User: The target is a WYL domain-containing protein from Ohtaekwangia, possibly just one domain of it. Where does my antibody Fv sit on it?

Target sequence: MMTFHEKLSILNIMKEARQSIELTYNKRQVVQKCQIVQVINNEYIIIRQRKSFFSNVRAFLSIDAVDDIKID

Starting Fv: VH: EVQLVQSGAEVKKPGESLNISCKASGYTFKKYSIAWVRQLPGKGLEWMGIIYPGLSITRYSPSFQGQVTISADKSISTAYLQWRSLKASDSAVYYCARGSIVRLYFQLWGRGTLVTVSS VL: QSVLTQPPSVSGAPGQRVTISCAGSSSNIGGYSDFYWYQQLPGTAPKLLIYGNNKRPSGVPDRFSGSKSGTSASLAITGLQAEDEADYYCQSTENPETGISVFGTGTKVTVL

Predicted structure:
Amino acid sequence: MMTFHEKLSILNIMKEARQSIELTYNKRQVVQKCQIVQVINNEYIIIRQRKSFFSNVRAFLSIDAVDDIKID
Amino acid sequence: EVQLVQSGAEVKKPGESLNISCKASGYTFKKYSIAWVRQLPGKGLEWMGIIYPGLSITRYSPSFQGQVTISADKSISTAYLQWRSLKASDSAVYYCARGSIVRLYFQLWGRGTLVTVSS
Amino acid sequence: QSVLTQPPSVSGAPGQRVTISCAGSSSNIGGYSDFYWYQQLPGTAPKLLIYGNNKRPSGVPDRFSGSKSGTSASLAITGLQAEDEADYYCQSTENPETGISVFGTGTKVTVL
């Protein structure tokens, strides 16, 4: 669906906007309400996801494995 | 109907200000981007810049940074291209075109606004 | 600023194949770049012809095809027809971090 270039471009825009997004990852994993913290070497992202009022989780994801991006 | 309607042709003198508009209809304005493209007489297309109204992000080509201002009013689904002080070399057709946050190409175009700047 | 260089003109007889090159400099257009193509008939706004390097929007004949190799792209028109006489522009997004885009210098296609 998205080309790799489209993924890089929109991930960088979402990071700058500090936009809450939803990722589809590895075809089946839905990562809801996350923000892009960092784009690394055009290969990886660090995301931050609020799990509860008092906790946040960070994850290190391969950009290649991102299948879809939706704005919350 | 999904469309971009641009403001009418302008005849101006050097040094005058100008604000031309691009009104969107038939879709959710804040979910898409609007780019501005210049075409000098008999010449090619030049990407000037893009605005993402829903994200409050604006980008300019280095060639146009500081030369024009791109803005939008979400309440009336309208994007603008503005000059503080026109030059004769600004005489051209100016197109607006819709992209999206995901897609970096432009499938929907306005018909263009002819701007003529002459003494 | 980035430049996408196209030949100023190409020509062919009806039924022939023509190609239009679009060359980015190595410092300006990276290997991740996608290419898009537009047709502009005289006196009209540009129309999207190719997206994602090689995909056609609905309504674009399959005699139009695109390809990419590194920082360069090519548009081919097979079965050239009189109505194909127009200006053609490539486009690429030069830097995914900034979202800055650039159009090619343009190619006039003449049908002999």

Advisor: It sits mainly along a helix running from target Phe4 to Ala17. All structures and binding effects here are computed predictions, not experimental findings. Binder residues are labelled heavy or light and numbered sequentially along each chain. Each round is compared with the parent sequence, the best design so far.

User: If heavy Leu104 to Pro and light Ser33 to Tyr were the only differences from the parent sequence, would binding remain the same?

Advisor: No, it is predicted to decrease. Heavy Leu104 in CDR-H3 rests against target Ser9, while light Ser33 only grazes target His5. The variant cannot be placed reliably, so its contacts offer no explanation.

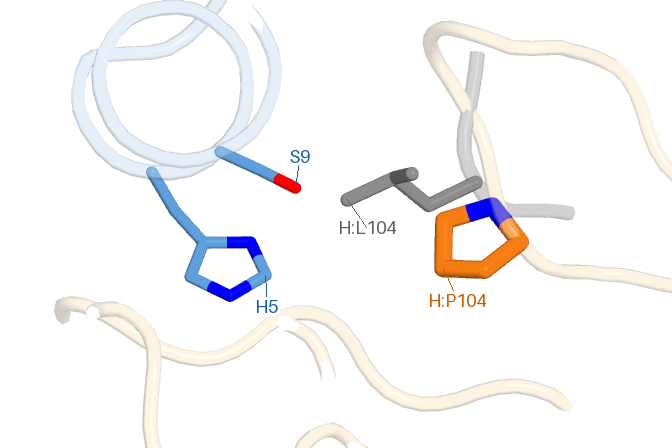
Heavy Leu104 to Pro near target His5 and Ser9, with the old side chain gray, the new one orange and target residues blue. In every panel, a dashed line is a polar contact in that particular model; a bond that most other predictions lack is treated as absent in the text.

User: Is binding enhanced by heavy Val102 to His with light Asp34 to Lys?

Advisor: No, predicted binding is diminished. Heavy Val102 touches target Met2, and light Asp34 hydrogen-bonds to target Thr3 and His5. The new arrangement is uncertain, but lysine's side chain cannot accept hydrogen bonds as aspartate's can.

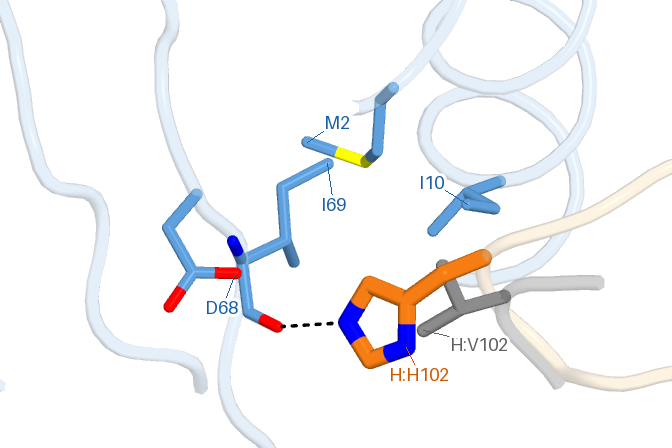
Heavy Val102 to His, with target Met2, Ile10, Asp68 and Ile69.

User: Suppose heavy Ile101 to Tyr and heavy Arg103 to Tyr are introduced. What happens to binding?

Advisor: It is expected to weaken. Heavy Ile101 packs against target Ile10 and Ile71, and heavy Arg103 forms a salt bridge with target Glu6. No dependable structure emerges; added bulk or the lost charge could be responsible.

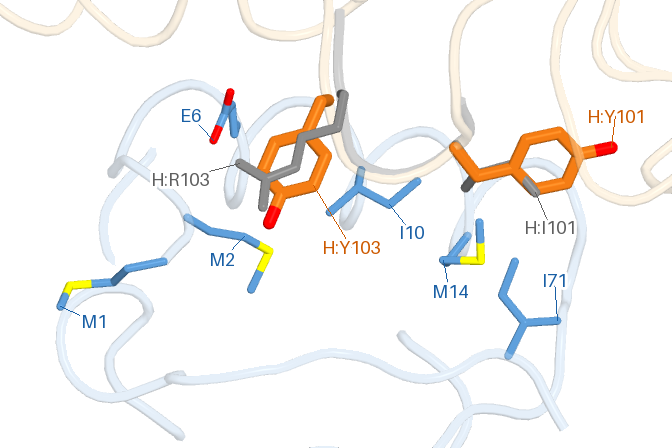
Heavy Ile101 to Tyr and Arg103 to Tyr, with target Glu6, Ile10 and Ile71.

User: Could light Tyr32 to Phe with light Asp34 to Tyr cost the binder some grip?

Advisor: Yes, the modelled grip loosens. In CDR-L1, light Tyr32 lies against target Phe4 and light Asp34 holds the start of the helix. A bulky ring may fit poorly in the aspartate's place, though the variant's position is unresolved.

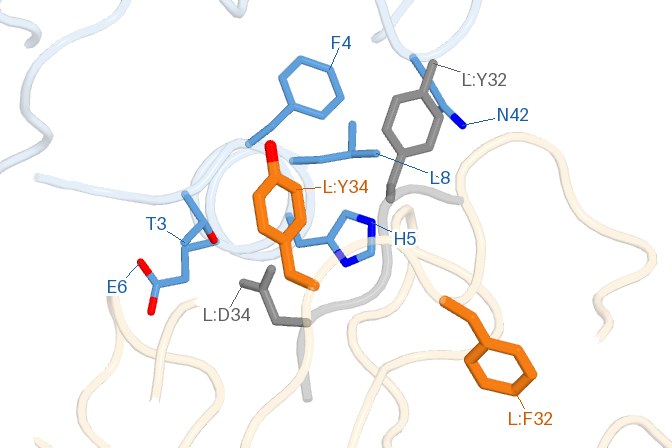
Light Tyr32 to Phe and Asp34 to Tyr, with target Thr3, Phe4 and His5.

User: True or false: with light Tyr32 to Asn alone, the binder no longer binds as well as the parent sequence.

Advisor: True, it is predicted to bind less well. The new contacts are unclear, but a small polar amide plausibly covers target Phe4 less effectively than a ring does.

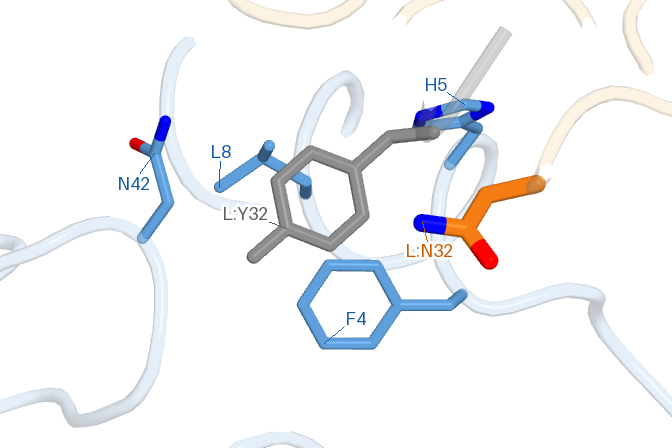
Light Tyr32 to Asn, with target Phe4, His5 and Leu8.

User: What follows from heavy Arg103 to His with light Tyr32 to Gly?

Advisor: Decline, by prediction. Mostly neutral histidine is a poor substitute in the salt bridge to target Glu6, and glycine offers target Phe4 no side chain. Both reasons are inferences, since the variant has no trustworthy placement.

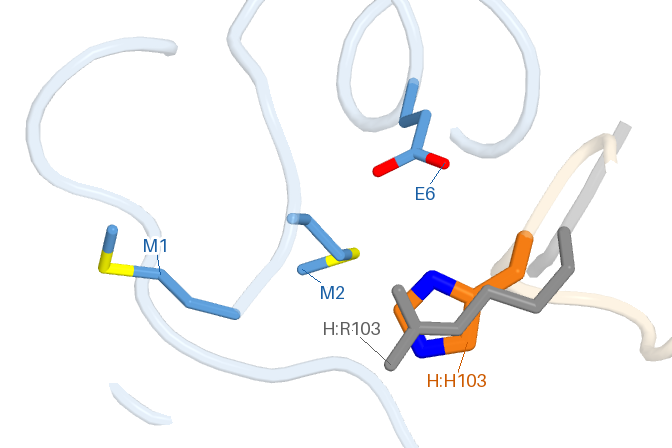
Heavy Arg103 to His, with target Met1, Met2 and Glu6.

User: If only light Thr93 to Ser and light Pro96 to Thr are changed, does binding stay the same?

Advisor: No, computed binding decreases. In CDR-L3, light Thr93 hydrogen-bonds to target His5, and light Pro96 nestles against target His5, Leu8 and Ser9. Losing a methyl group and a rigid ring may loosen this fit, but the resulting geometry is uncertain.

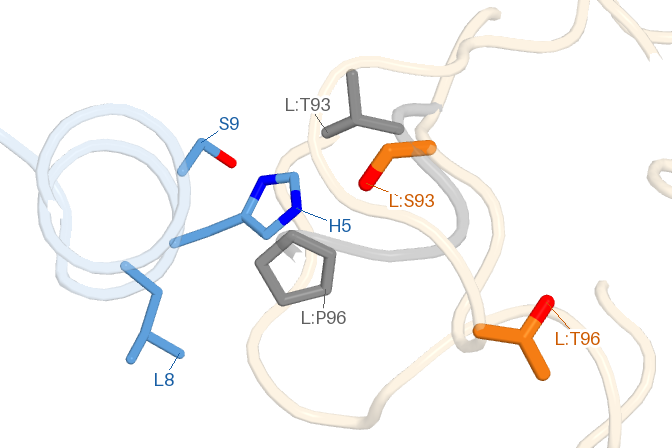
Light Thr93 to Ser and Pro96 to Thr, laid onto the parent's pose, with target His5, Leu8 and Ser9.

User: Does heavy Arg59 to Lys with light Tyr32 to Ile enhance binding?

Advisor: Yes, predicted binding is enhanced, and this variant replaces the start as the parent sequence. Heavy Lys59 keeps arginine's salt bridge to target Glu16, and light Ile32 keeps the packing on target Phe4, so that contact needs no aromatic ring. The partners are unchanged, leaving the source of the gain unclear.

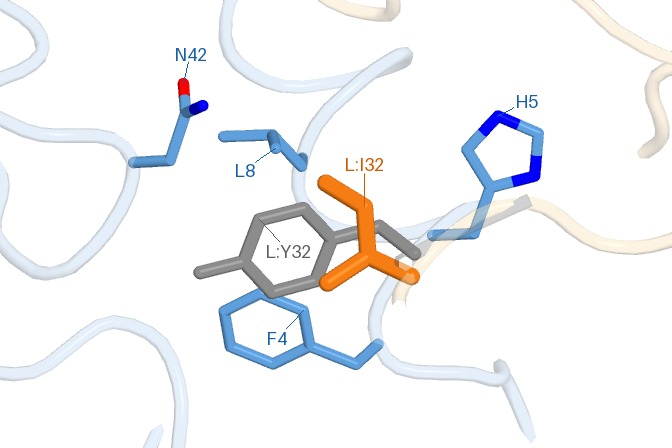
Light Tyr32 to Ile, with target Phe4, His5 and Leu8.

User: Suppose this round brings heavy Tyr52 to Val and heavy Ile57 to Tyr. What happens?

Advisor: Binding is expected to weaken. Both CDR-H2 residues lean on target Ile13, and heavy Ile57 also meets target Glu16 and Ala17. Shrinking one while enlarging the other may spoil the shape match, although no reliable structure confirms it.

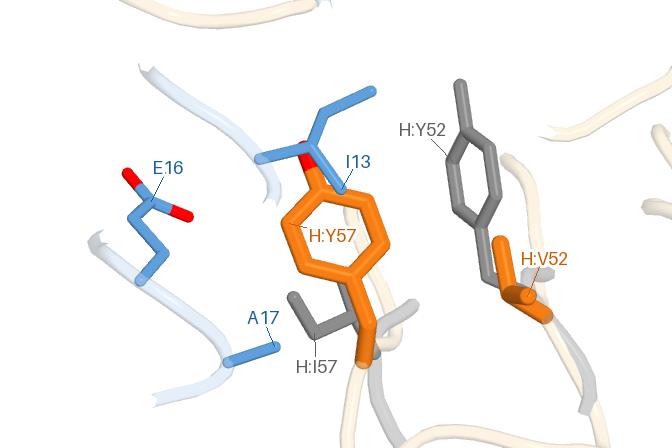
Heavy Tyr52 to Val and Ile57 to Tyr, with target Ile13, Glu16 and Ala17.

User: Could heavy Tyr105 to Lys with light Pro96 to Asn cost some grip?

Advisor: Yes, the predicted grip loosens. Heavy Tyr105 only brushes target Glu6, and the lysine finds no steady partner. Light Asn96 stays against target Leu8 but trades packing on target His5 for a hydrogen bond. Heavy Arg103 gains packing on target Glu6, yet heavy Leu104 loses it on target Glu6 and Ser9, as does light Asp34 on target Thr3. Those losses may outweigh the gains.

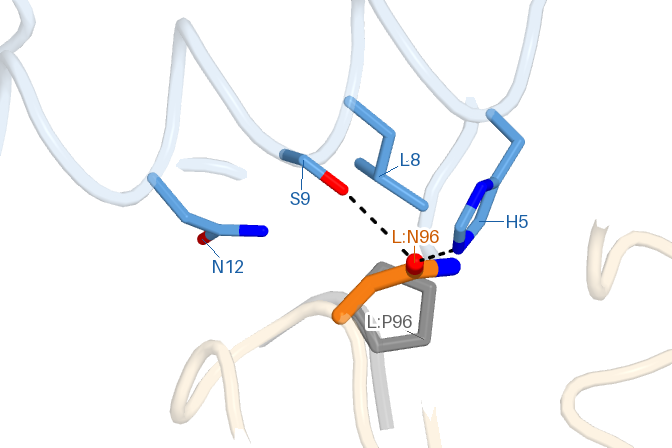
Light Pro96 to Asn, with target His5, Leu8 and Ser9.

User: True or false: with heavy Val102 to Lys and light Glu97 to Ser, the binder no longer binds as well as the parent sequence.

Advisor: False; it is predicted to bind better, and both mutations are carried forward. Heavy Val102 touches target Met2 and Ile10. The longer, charged lysine keeps the Ile10 contact and reaches a target strand, forming a salt bridge with Asp68 and a hydrogen bond to the Ile69 backbone. Light Ser97 largely gives up glutamate's packing on target Asn12. The strand contacts are a plausible cause, but neither mutation is tested alone.

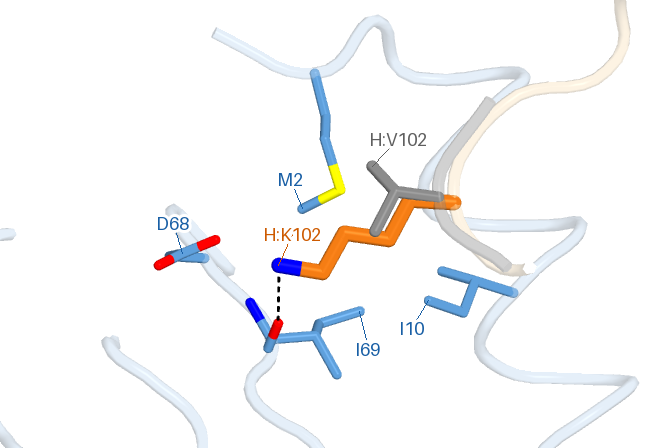
Heavy Val102 to Lys, with target Met2, Ile10, Asp68 and Ile69.

User: Describe the consequence of heavy Tyr105 to Glu with light Pro96 to Leu.

Advisor: Decline, as modelled. Heavy Glu105 puts a negative charge near target Glu6, probably repelling it, and heavy Arg103 loses its packing there. Light Leu96 meets target His5 and Leu8 as proline does, but the hydrogen bond from light Thr93 to target His5 disappears.

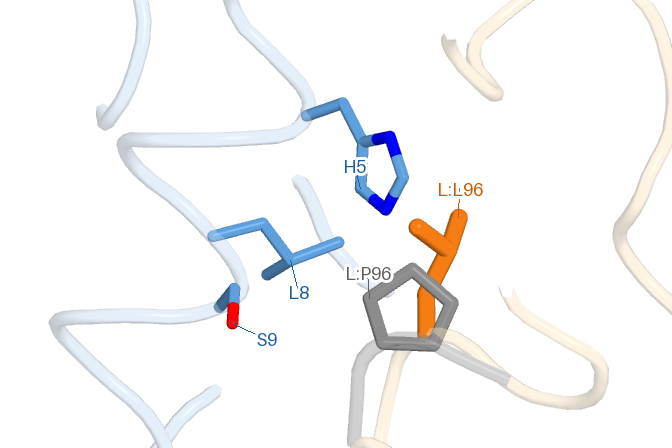
Light Pro96 to Leu, with target His5, Leu8 and Ser9.

User: If heavy Lys59 to Asn were the only difference, would binding remain the same?

Advisor: No, predicted binding falls sharply. The short, neutral asparagine hardly reaches target Glu16, so the salt bridge is gone, and light Thr93 also loses its hydrogen bond to target His5. This single mutation suggests that a long, positive side chain matters greatly here.

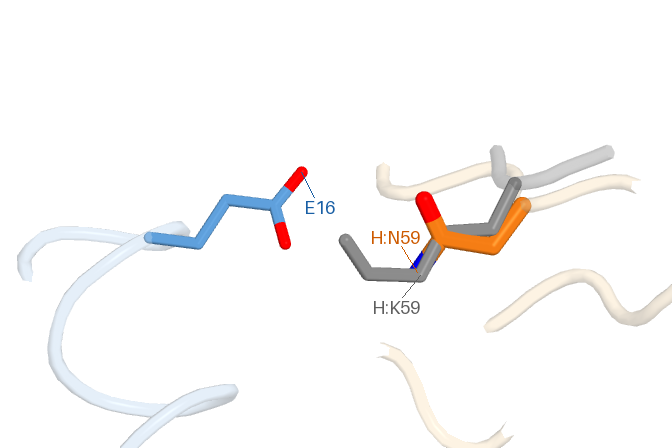
Heavy Lys59 to Asn, with target Glu16.

User: Is binding enhanced by light Gly99 to Asn?

Advisor: Yes, computed binding is enhanced, and the mutation joins the parent sequence. Glycine makes no lasting contact, whereas light Asn99 hydrogen-bonds to target Ser9 and lies against target Ile13, apparently filling unused space. Heavy Ile57 and Lys59 also close on target Ile13, while light Pro96 swaps packing on target His5 for a backbone hydrogen bond.

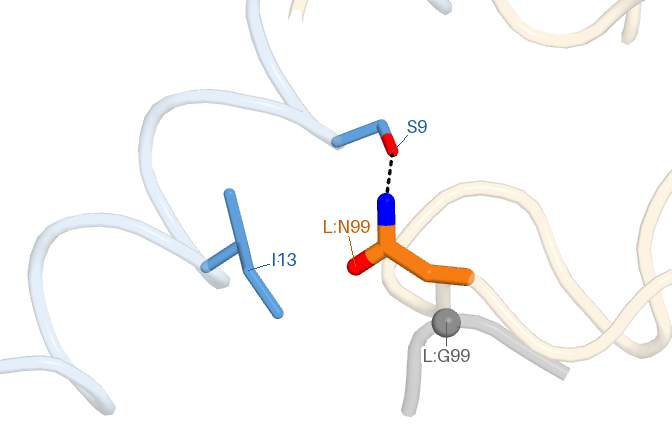
Light Gly99 to Asn, with target Ser9 and Ile13.

User: Suppose heavy Ile57 to Asn and light Asn99 to Tyr are introduced. What happens?

Advisor: Binding is expected to weaken. Heavy Ile57 spans target Ile13, Glu16 and Ala17, but asparagine retains only Ala17. Light Tyr99 touches target Asn12, Ile13 and Glu16 and hydrogen-bonds to that glutamate, giving up the bond to target Ser9. Heavy Lys59 also leaves target Ile13. The ring's new contacts seem not to repay these losses.

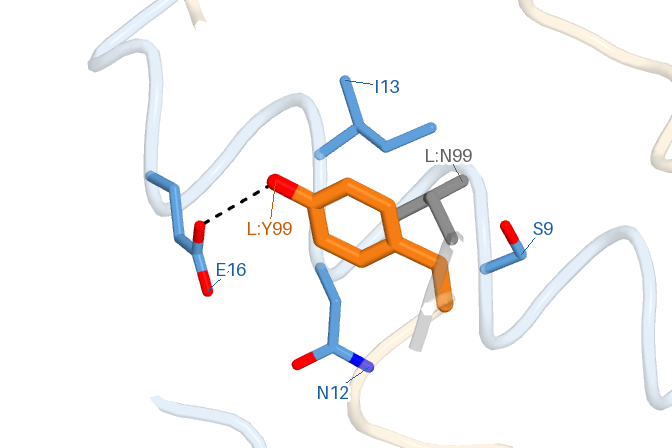
Light Asn99 to Tyr, with target Ser9, Asn12, Ile13 and Glu16.

User: Could heavy Leu104 to Asn with light Ser97 to Tyr cost some grip?

Advisor: Yes, the predicted grip loosens greatly. Heavy Leu104 covers target His5, Glu6 and Ser9, whereas asparagine offers only a hydrogen bond to Ser9. Light Ser97 touches target Leu8 and has a backbone hydrogen bond with target Asn12; tyrosine engages target Asn42 in a loop instead. Both mutations surrender contact with the helix, so either could drive the drop.

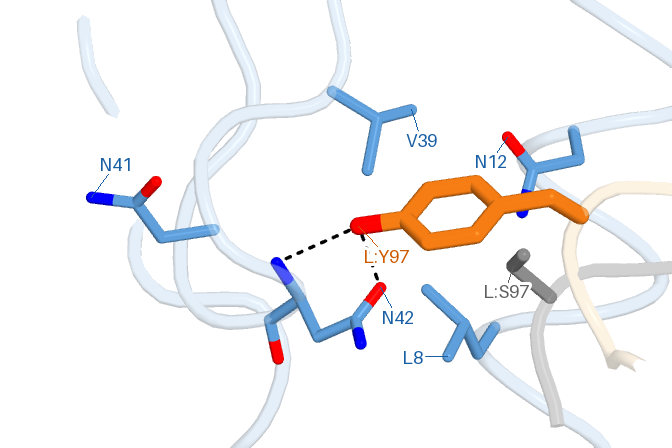
Light Ser97 to Tyr, with target Leu8, Asn12 and Asn42.

User: Which design is best overall?

Advisor: The one carrying heavy Arg59 to Lys and Val102 to Lys, with light Tyr32 to Ile, Glu97 to Ser and Gly99 to Asn. It is predicted to bind far better than the start, with moderate confidence in its interface.

Final sequence: VH: EVQLVQSGAEVKKPGESLNISCKASGYTFKKYSIAWVRQLPGKGLEWMGIIYPGLSITKYSPSFQGQVTISADKSISTAYLQWRSLKASDSAVYYCARGSIKRLYFQLWGRGTLVTVSS VL: QSVLTQPPSVSGAPGQRVTISCAGSSSNIGGISDFYWYQQLPGTAPKLLIYGNNKRPSGVPDRFSGSKSGTSASLAITGLQAEDEADYYCQSTENPSTNISVFGTGTKVTVL

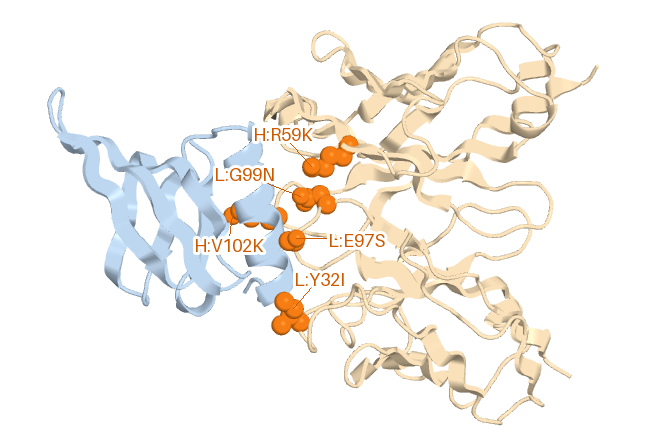
The whole final complex, with the target pale blue, the binder pale orange and side chains that differ from the start as orange spheres.

User: What does this target want from a binder?

Advisor: The predictions favor long, positive side chains facing its acidic residues: heavy Lys59 at target Glu16, heavy Arg103 at target Glu6 and heavy Lys102 at target Asp68. Only the first is supported by a single mutation.

They also favor hydrophobic cover along the helix, from light Ile32 on target Phe4, through heavy Leu104 and Ile101, to heavy Tyr52, Leu55 and Ile57 around target Ile13 and Ala17. Compact residues supply hydrogen bonds: light Asp34, Thr93 and Pro96 around target His5, light Ser97 at target Asn12, and light Asn99, a gain on its own, at target Ser9.

They disfavor asparagine at heavy 59 or light 32. Paired mutations also argue, less directly, against a negative charge at heavy 105, replacing light Pro96, and trading helix packing for small polar groups or bulky tyrosines.